# A nanobody loop against a DUF4351 protein

The site on this DUF4351 domain-containing protein from Nostocaceae poses a mixed chemical problem. Its hydrophobic side chains lie among polar groups and charges of both signs, so a binder has to cover the greasy surface without stranding a charge or a hydrogen-bonding group. All structures and binding effects described here came from computational prediction, not from laboratory measurement.

Target sequence: MHIVTNWMEEGIEQGRRQGFELGINRGIEREKKLIVHLIKKKLGTIDAELETQIISLNLNVVERLAEATFDFSTVEDLRNWLDNL

Starting nanobody: EVQLLESGGGLVQAGDSLRLSCAASGRTSSIKTMGWFRQAPGKEREFVAAIRLSDGSTYYADSVKGRFTISRDNAKNTVYLQMNSLKPEDTAIYYCAATLVPPRNRAGNDGLYAYWGQGTQVTVSS

Co-folded model of the target and the binder:
Amino acid sequence: MHIVTNWMEEGIEQGRRQGFELGINRGIEREKKLIVHLIKKKLGTIDAELETQIISLNLNVVERLAEATFDFSTVEDLRNWLDNL
Amino acid sequence: EVQLLESGGGLVQAGDSLRLSCAASGRTSSIKTMGWFRQAPGKEREFVAAIRLSDGSTYYADSVKGRFTISRDNAKNTVYLQMNSLKPEDTAIYYCAATLVPPRNRAGNDGLYAYWGQGTQVTVSS
């Protein structure tokens, strides 16, 4: 077994781990953007401040918002939901 | 973008007091609540205190009520944590954090906090 092979294997595993974590973060960003898009389709335009507030939340909170949106009729329902966090 | 910078940490003896500061910079007008979390070695990060910037409402973990006081200086975009009657159990890295949403019931939920400082170490010797 060659020493160069050992450090190459360690480097490949670290790169794979970093790539996996970057992929998870990009997936989280895409899921939040999809949820915001669906909210806009149901409620119409939401202002940039509301969108920024939603994206600032941890993913699990945004997923709960997505479920709650089934019960919303207006953007004010969204604002009230965010105010009661 | 918001940046948070903690200061005031250090080594003190049990029973002493210490004041932490957190200065916010950048787009600070969007910040709704500022607060403090702490993490001791080997433990999960836990909520300490928060203050809502619109009306000054304060929130405390049960473990610090009566000993710690959070306050604010809106002109300086700074919050303070006055820590009295320090115990060795208070030893931790203290993180300043800020929300863009106005929590009413869940100020201790770290999933609501968009921005985090680098932390400042507080060590309380017995």
């Amino acid at each position: 077994m060659h020493i160069v092979t050992n450090w190459m294997e360690e480097g490949i595993e670290q790169g794979r781990r970093q790539g996996f974590e970057l992929g998870i973060n990009r997936g989280i960003e895409r899921e939040k953007k999809l949820i915001v898009h669906l909210i806009k389709k149901k409620l119409g335009t939401i202002d940039a401040e509301l969108e920024t507030q939603i994206i600032s939340l941890n993913l699990n909170v945004v997923e709960r918002l997505a479920e709650a949106t089934f019960d919303f009729s207006t953007v004010e329902d969204l604002r009230n939901w965010l105010d009661n966090l | 973008e918001v940046q948070l910078l903690e200061s005031g940490g250090g080594l003190v003896q049990a029973g002493d007091s210490l004041r932490l500061s957190c200065a916010a910079s950048g787009r600070t007008s969007s910040i709704k609540t500022m607060g403090w979390f702490r993490q001791a070695p080997g433990k999960e990060r836990e909520f300490v205190a928060a203050i809502r910037l619109s009306d000054g409402s304060t929130y405390y973990a049960d473990s610090v009520k009566g000993r710690f006081t959070i306050s604010r200086d809106n002109a300086k975009n700074t919050v303070y944590l006055q820590m009295n009657s320090l115990k060795p159990e208070d030893t931790a890295i203290y993180y300043c954090a800020a929300t863009l949403v106005p929590p009413r019931n869940r100020a201790g939920n770290d999933g609501l906090y968009a921005y985090w400082g680098q932390g400042t170490q507080v060590t309380v010797s017995s």

Residues are numbered sequentially along each chain, not by an antibody scheme.

In the starting model, the binder's CDR1 supplied a salt bridge from Lys32 to the target's Glu49, and CDR3 supplied the rest. Binder residues Leu100 and Val101 lay along the target helix bearing Gln53 and Ser56, while positions 102 to 106 ran past the target's C-terminal end, from Asp83 to Leu85. Farther along CDR3, Gly111 and Leu112 met the target's Asn58 and Val61, respectively. This design was the first lead.

## CDR3 at the target's C-terminus

The predicted binding call for P103W was a loss. The binder's Pro103 had only grazed the target's Asp83 and Leu85, and with tryptophan there, no reliable complex emerged. A large aromatic ring may have been hard to accommodate at this edge.

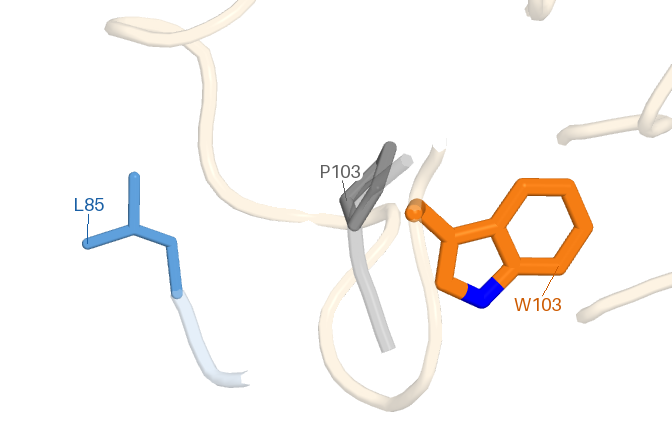
P103W beside target Leu85, with the old side chain gray, the new one orange and target residues blue, as in all the close-ups. In every panel, a dashed line is a polar contact in that particular model; the text follows the consensus of the predictions, so the two can differ.

If L100F+P103F+R104P were made, binding would probably be severely compromised. The binder's Leu100 had rested against the target's Ser56 and hydrogen-bonded to Gln53 through its backbone, while Arg104 had contacted Asp83 and paired backbones with Leu85. The candidate could not be placed with confidence. Proline lacks a backbone NH and restricts loop shape, but the two phenylalanines were suspects too.

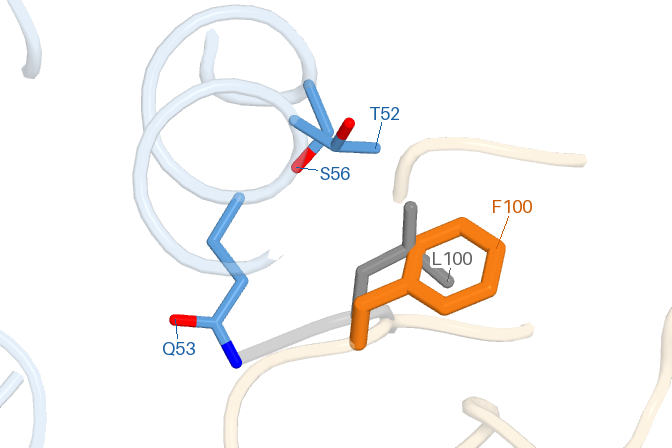
L100F, laid onto the earlier pose, with target Thr52, Gln53 and Ser56.

Carrying R106G, the binder was predicted to bind far worse than the current lead. Its Arg106 had sat near the like charge of the target's Arg64, but had also leaned on Leu85. Glycine removed both features, and the binding pose became uncertain. In this background, the lost packing or added flexibility may have outweighed any relief from repulsion.

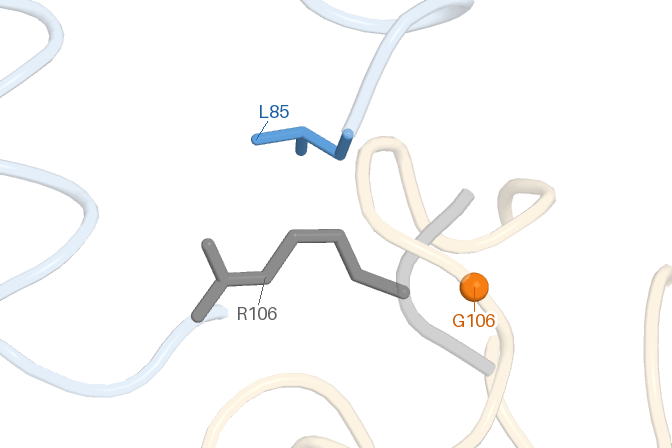
R106G, laid onto the earlier pose, with target Leu85.

## CDR3 along the target's Ser56 to Arg64 stretch

With R106D+L112Y+A114R, predicted binding suffered badly. Aspartate offered a charge complementary to the target's Arg64, yet no dependable pose resulted. The binder also gave up Leu112, which had nestled against the target's Val61 and Leu85, and the small Ala114 beside Ser56. Crowding by the larger replacements could have masked any electrostatic benefit.

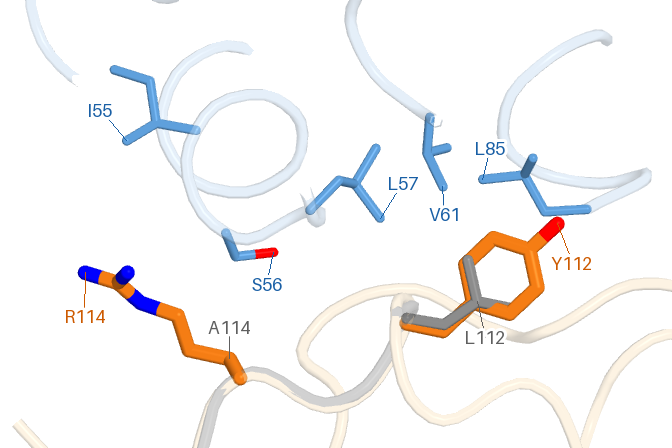
L112Y+A114R, laid onto the earlier pose, with target Ile55, Ser56, Leu57, Val61 and Leu85.

For this binder, R106P+G111Y+A114V was expected to hinder binding greatly. The binder's Gly111 had formed a backbone-to-backbone hydrogen bond with the target's Asn58, and the candidate had no trustworthy placement. Glycine permits close approaches and backbone angles that tyrosine disfavors, although the changes at 106 and 114 could also have contributed.

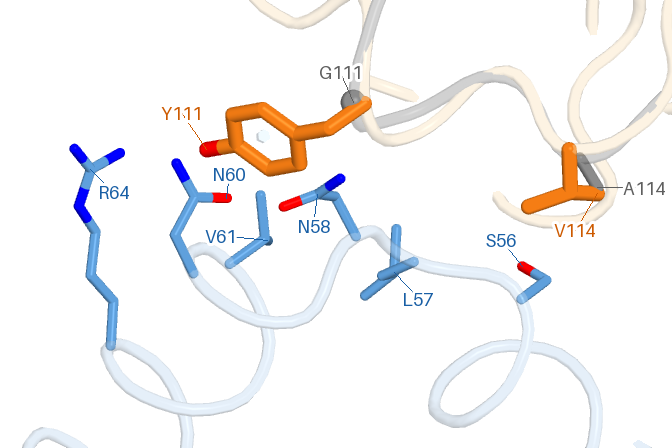
G111Y+A114V, laid onto the earlier pose, with target Ser56, Leu57, Asn58, Asn60, Val61 and Arg64.

The computed call for G111R+L112T+A114W was a heavy loss. Long or bulky side chains replaced the binder's small residues beside the target's Asn58 and Ser56, while threonine offered less hydrophobic surface to Val61 and Leu85. The model found no convincing arrangement, and the causes could not be separated.

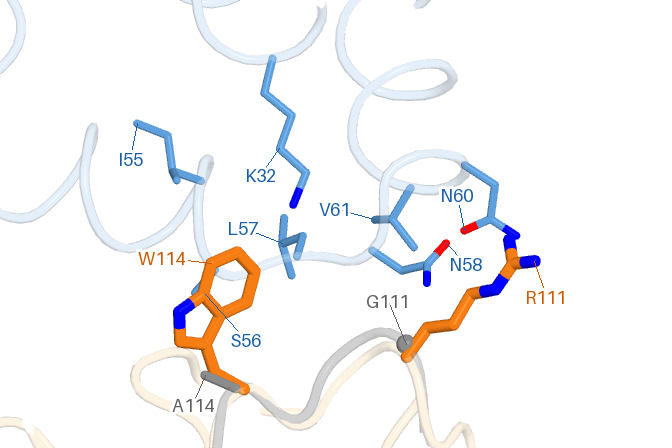
G111R+A114W, laid onto the earlier pose, with target Lys32, Ile55, Ser56, Leu57, Asn58, Asn60 and Val61.

## The contacts around the target's Leu85

If L100G+R104K+R106L were made, binding would probably be much weaker. Lysine preserved the charge at binder position 104, and leucine seemed a reasonable neighbor for the target's Leu85, but the complex was poorly defined. Glycine at 100 removed the side chain that had met the target's Ser56 and may have loosened the loop.

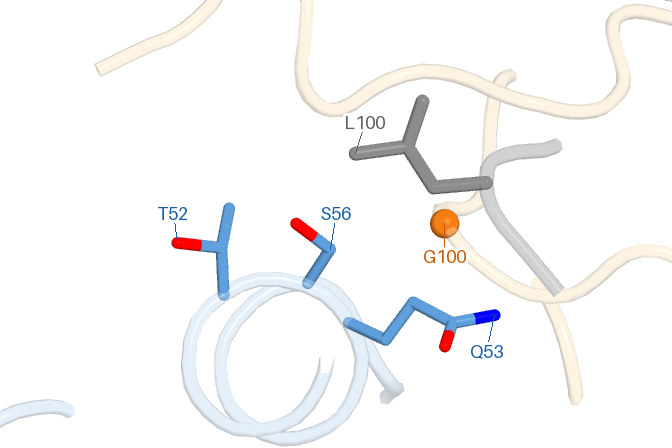
L100G with target Thr52, Gln53 and Ser56.

Carrying R104Y, the binder was expected to fall far below the current lead. This single substitution left no credible pose. Tyrosine could in principle have kept the backbone bond to the target's Leu85, so the side chain probably mattered: flexible, positive arginine may suit the surroundings of the acidic Asp83 better than a stiff ring.

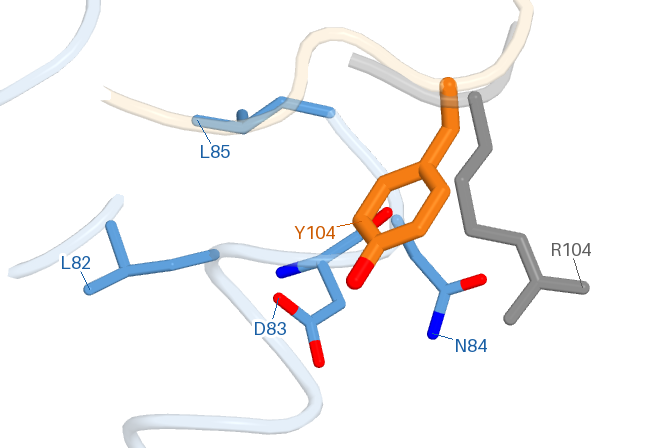
R104Y, laid onto the earlier pose, with target Leu82, Asp83, Asn84 and Leu85.

## CDR1 and the flanks of CDR3

With S30R+T99S+N109E, predicted binding improved greatly, and this candidate became the current lead. The binder's Asn109 had merely brushed the target's Val61, whereas Glu109 formed a salt bridge with Arg64. Arg30 gained a faint contact with the target's Thr52, position 99 still had no steady partner, and Arg104 lost its packing against Asp83. The new charge pair was the likeliest explanation, though it was never tested alone.

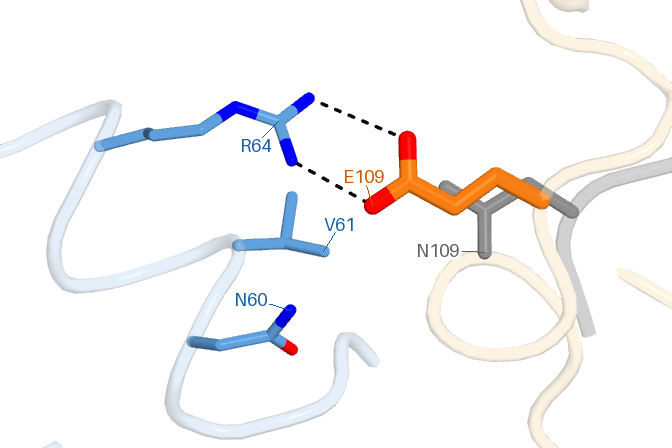
N109E with target Asn60, Val61 and Arg64.

## Backbone pairing with the target

For the new lead, P102L+R104G+R106I was predicted to hinder binding severely. The binder's Leu102 still met the target's Asp83, and Gly104 and Ile106 kept backbone bonds to Leu85. However, position 106 no longer lay against the target's Arg64, Pro103 lost its packing with Leu85, and Asn105 lost a hydrogen bond to the Asn84 backbone. Backbone pairing with Leu85 was apparently not enough, even with the charge repulsion gone.

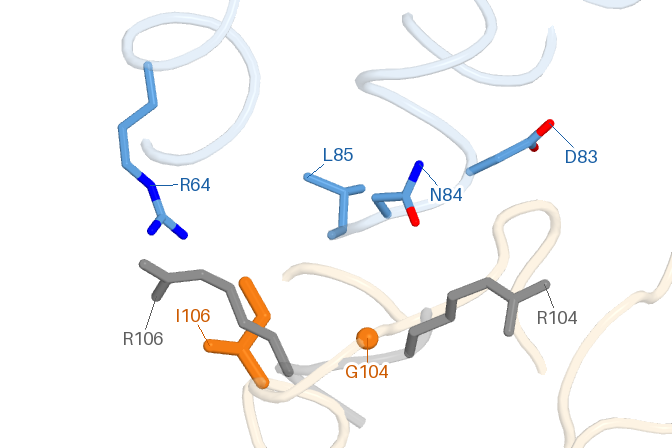
R104G+R106I with target Arg64, Asp83, Asn84 and Leu85.

The predicted call for L100F+N105F+G111A was a large loss, with no well-supported pose. All three binder positions had made hydrogen bonds: Leu100 to the target's Gln53, Asn105 to Asn84 and Leu85, and Gly111 to Asn58. Phenylalanine could not reproduce asparagine's side-chain bonding, and added bulk at 100 or 111 might have displaced the backbone.

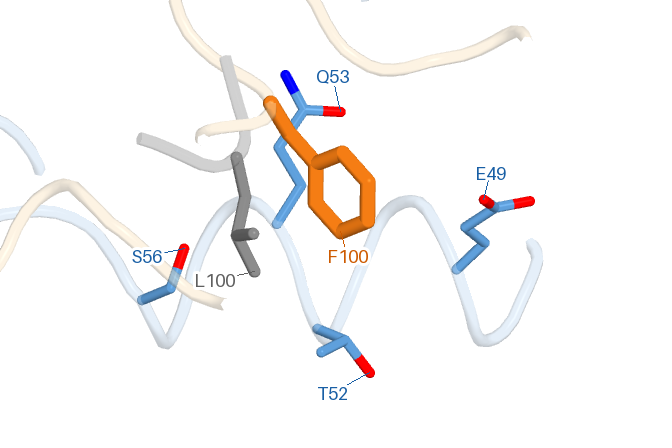
L100F with target Glu49, Thr52, Gln53 and Ser56.

If N105R+G111V+L112I were made, binding would probably be badly compromised. The binder's Leu112 had by now been fitting against the target's Leu57, Val61 and Leu85, and the candidate could not be docked reliably. Valine and isoleucine branch next to the backbone, which might have disturbed that fit and the Asn58 bond. Arginine at 105 might also have overreached the target's Asn84.

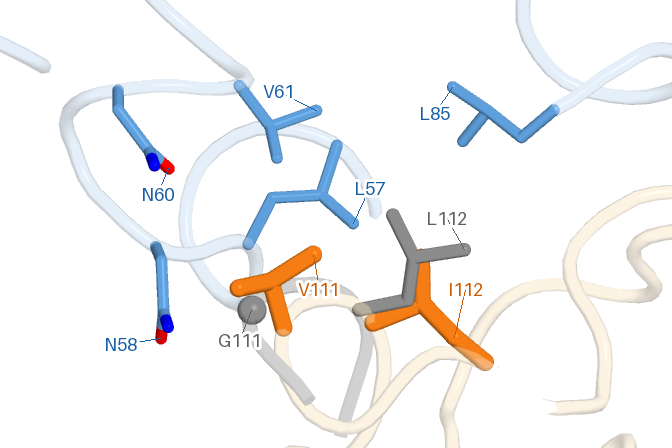
G111V+L112I with target Leu57, Asn58, Asn60, Val61 and Leu85.

## The rim of the interface

Carrying P103I, the binder was predicted to bind better than the current lead, and it took over that role. The contacts did not explain why. Ile103 touched the target's Leu85 more lightly than proline had, Val101 lost its packing with Gln53 and Leu57, and Pro102 lost its packing with Asp83.

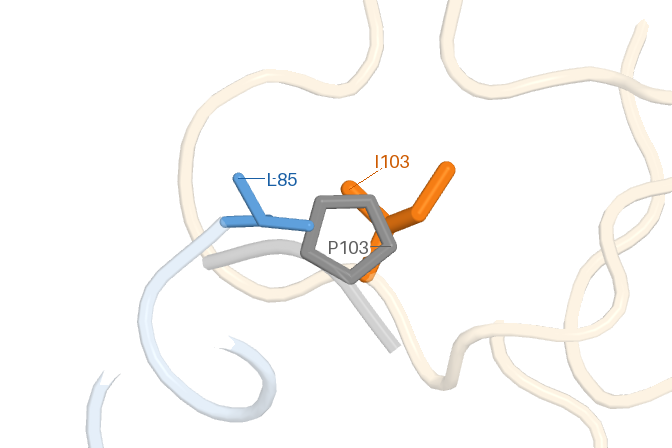
P103I with target Leu85.

With A114K, predicted binding was essentially unaffected, and the substitution was not carried forward. Lysine lay against the target's Ser56 as alanine had, while the binder's Arg104 and Leu112 regained contact with Asp83 and Leu57, respectively. The position seemed to have room for a flexible side chain without rewarding it.

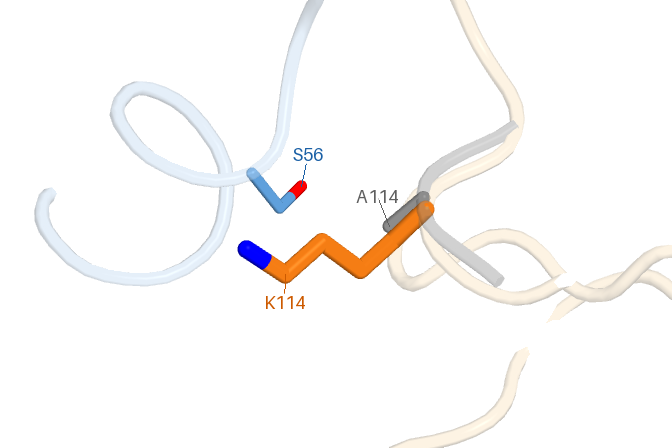
A114K with target Ser56.

For this binder, L100S+R106K+E109I was expected to hinder binding sharply, and the pose was left unresolved. Isoleucine could not keep Glu109's salt bridge with the target's Arg64, while lysine retained a positive charge nearby. Serine also offered the target's Ser56 less packing surface than leucine. Either deficit could have contributed.

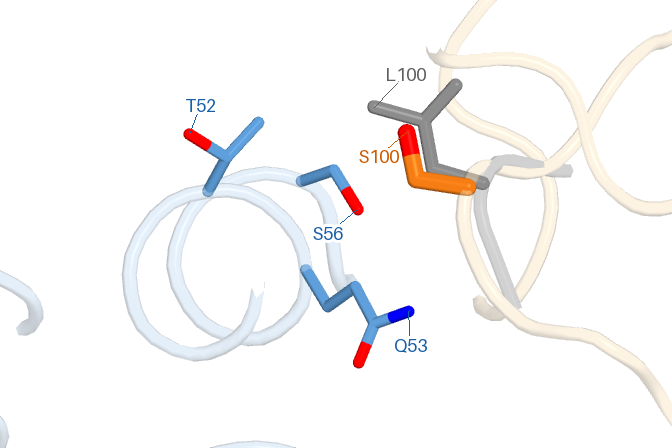
L100S with target Thr52, Gln53 and Ser56.

The computed call for I103F was a large loss. Yet the binder's Phe103 made fuller contact with the target's Leu85, Val101 recovered Leu57, and Arg106 gained a backbone bond to Leu85. These contacts did not account for the outcome, but together with P103W it suggested that aromatic rings suited this position poorly.

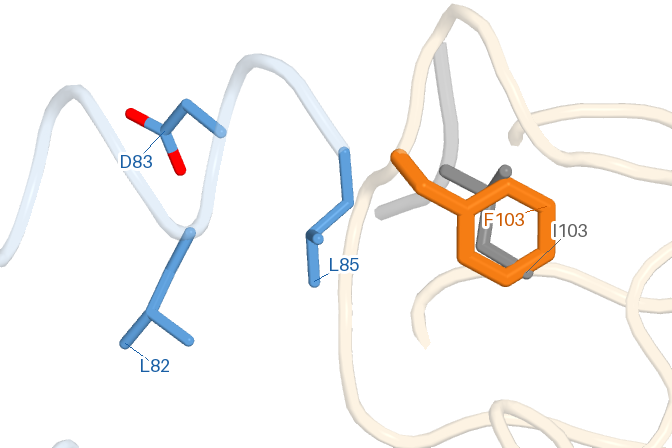
I103F with target Leu82, Asp83 and Leu85.

## The middle of CDR3 and its supporting contacts

If R106G+A107P+D110E were made, binding would probably be improved, so this candidate became the current lead. Gly106 only skimmed the target's Leu85 but removed the like charge near Arg64. Neither 107 nor 110 had a steady target contact before or after. The binder's Val101 regained its packing with Gln53 and Leu57, and Pro102 with Asp83.

R106G alone had been strongly unfavorable in the starting design, so context evidently mattered. Pro107 may have offset glycine's flexibility, or Glu109 may have held the loop in place.

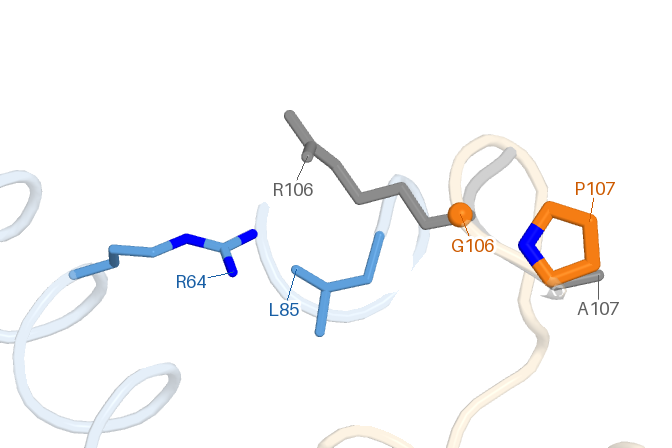
R106G+A107P with target Arg64 and Leu85.

Carrying K32L+V101A+R104G, the binder was predicted to bind far worse than the current lead. Leu32 gave up the salt bridge with the target's Glu49 for a glancing contact with Gln53, and Ala101 kept only a light touch on Leu57. Gly104 stayed paired with Leu85 but lost arginine's hydrogen bond to the Asp83 backbone and its packing against Asn84. Ala114 also lost Ser56. New contacts from the binder's Asn105 to Asn84 and Gly106 to Leu85 apparently could not compensate.

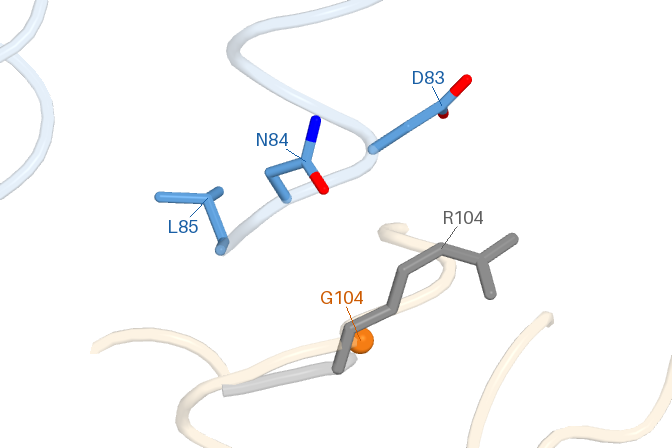
R104G with target Asp83, Asn84 and Leu85.

## What this target wants from a binder

The best design carried S30R+T99S+P103I+R106G+A107P+N109E+D110E. Its modelled interface was confident, and its predicted binding was far better than that of the starting nanobody.

Final sequence: EVQLLESGGGLVQAGDSLRLSCAASGRTSRIKTMGWFRQAPGKEREFVAAIRLSDGSTYYADSVKGRFTISRDNAKNTVYLQMNSLKPEDTAIYYCAASLVPIRNGPGEEGLYAYWGQGTQVTVSS

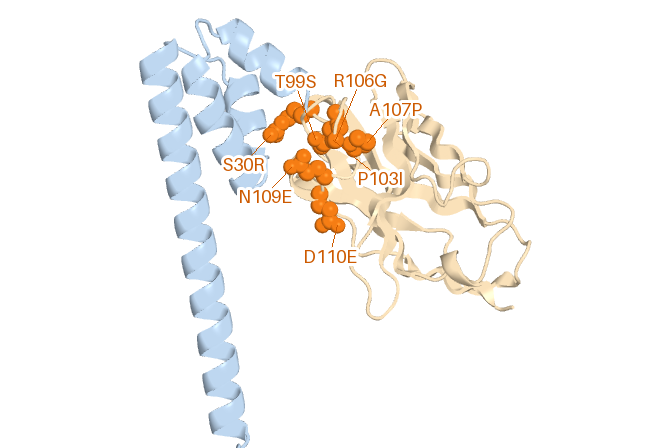
The final complex, with the target pale blue, the binder pale orange and side chains that differ from the start as orange spheres.

The predictions favored complementary charges on both flanks, with binder Lys32 facing the target's Glu49 and Glu109 facing Arg64. Between them, they favored aliphatic packing: Leu100 against Ser56, Val101 against Gln53 and Leu57, Pro102 against Asp83, and Leu112 against Val61 and Leu85. Hydrogen bonds completed the fit, with Arg104 and Asn105 engaging the target's C-terminal backbone, Gly111 paired with Asn58, and Leu100's backbone bonded to Gln53. Of these binder residues, only Arg104 was changed in isolation, so the preferences at the others remained inferences from contacts and combined substitutions.

The predictions disfavored aromatic rings at binder positions 103 and 104, and every candidate that altered Leu100, Arg104, Asn105, Gly111 or Leu112. They preferred isoleucine at 103 and accepted alanine or lysine at 114. Glycine at 106 was favored only alongside the other changes, so removing a repulsive charge was no guarantee of better predicted binding.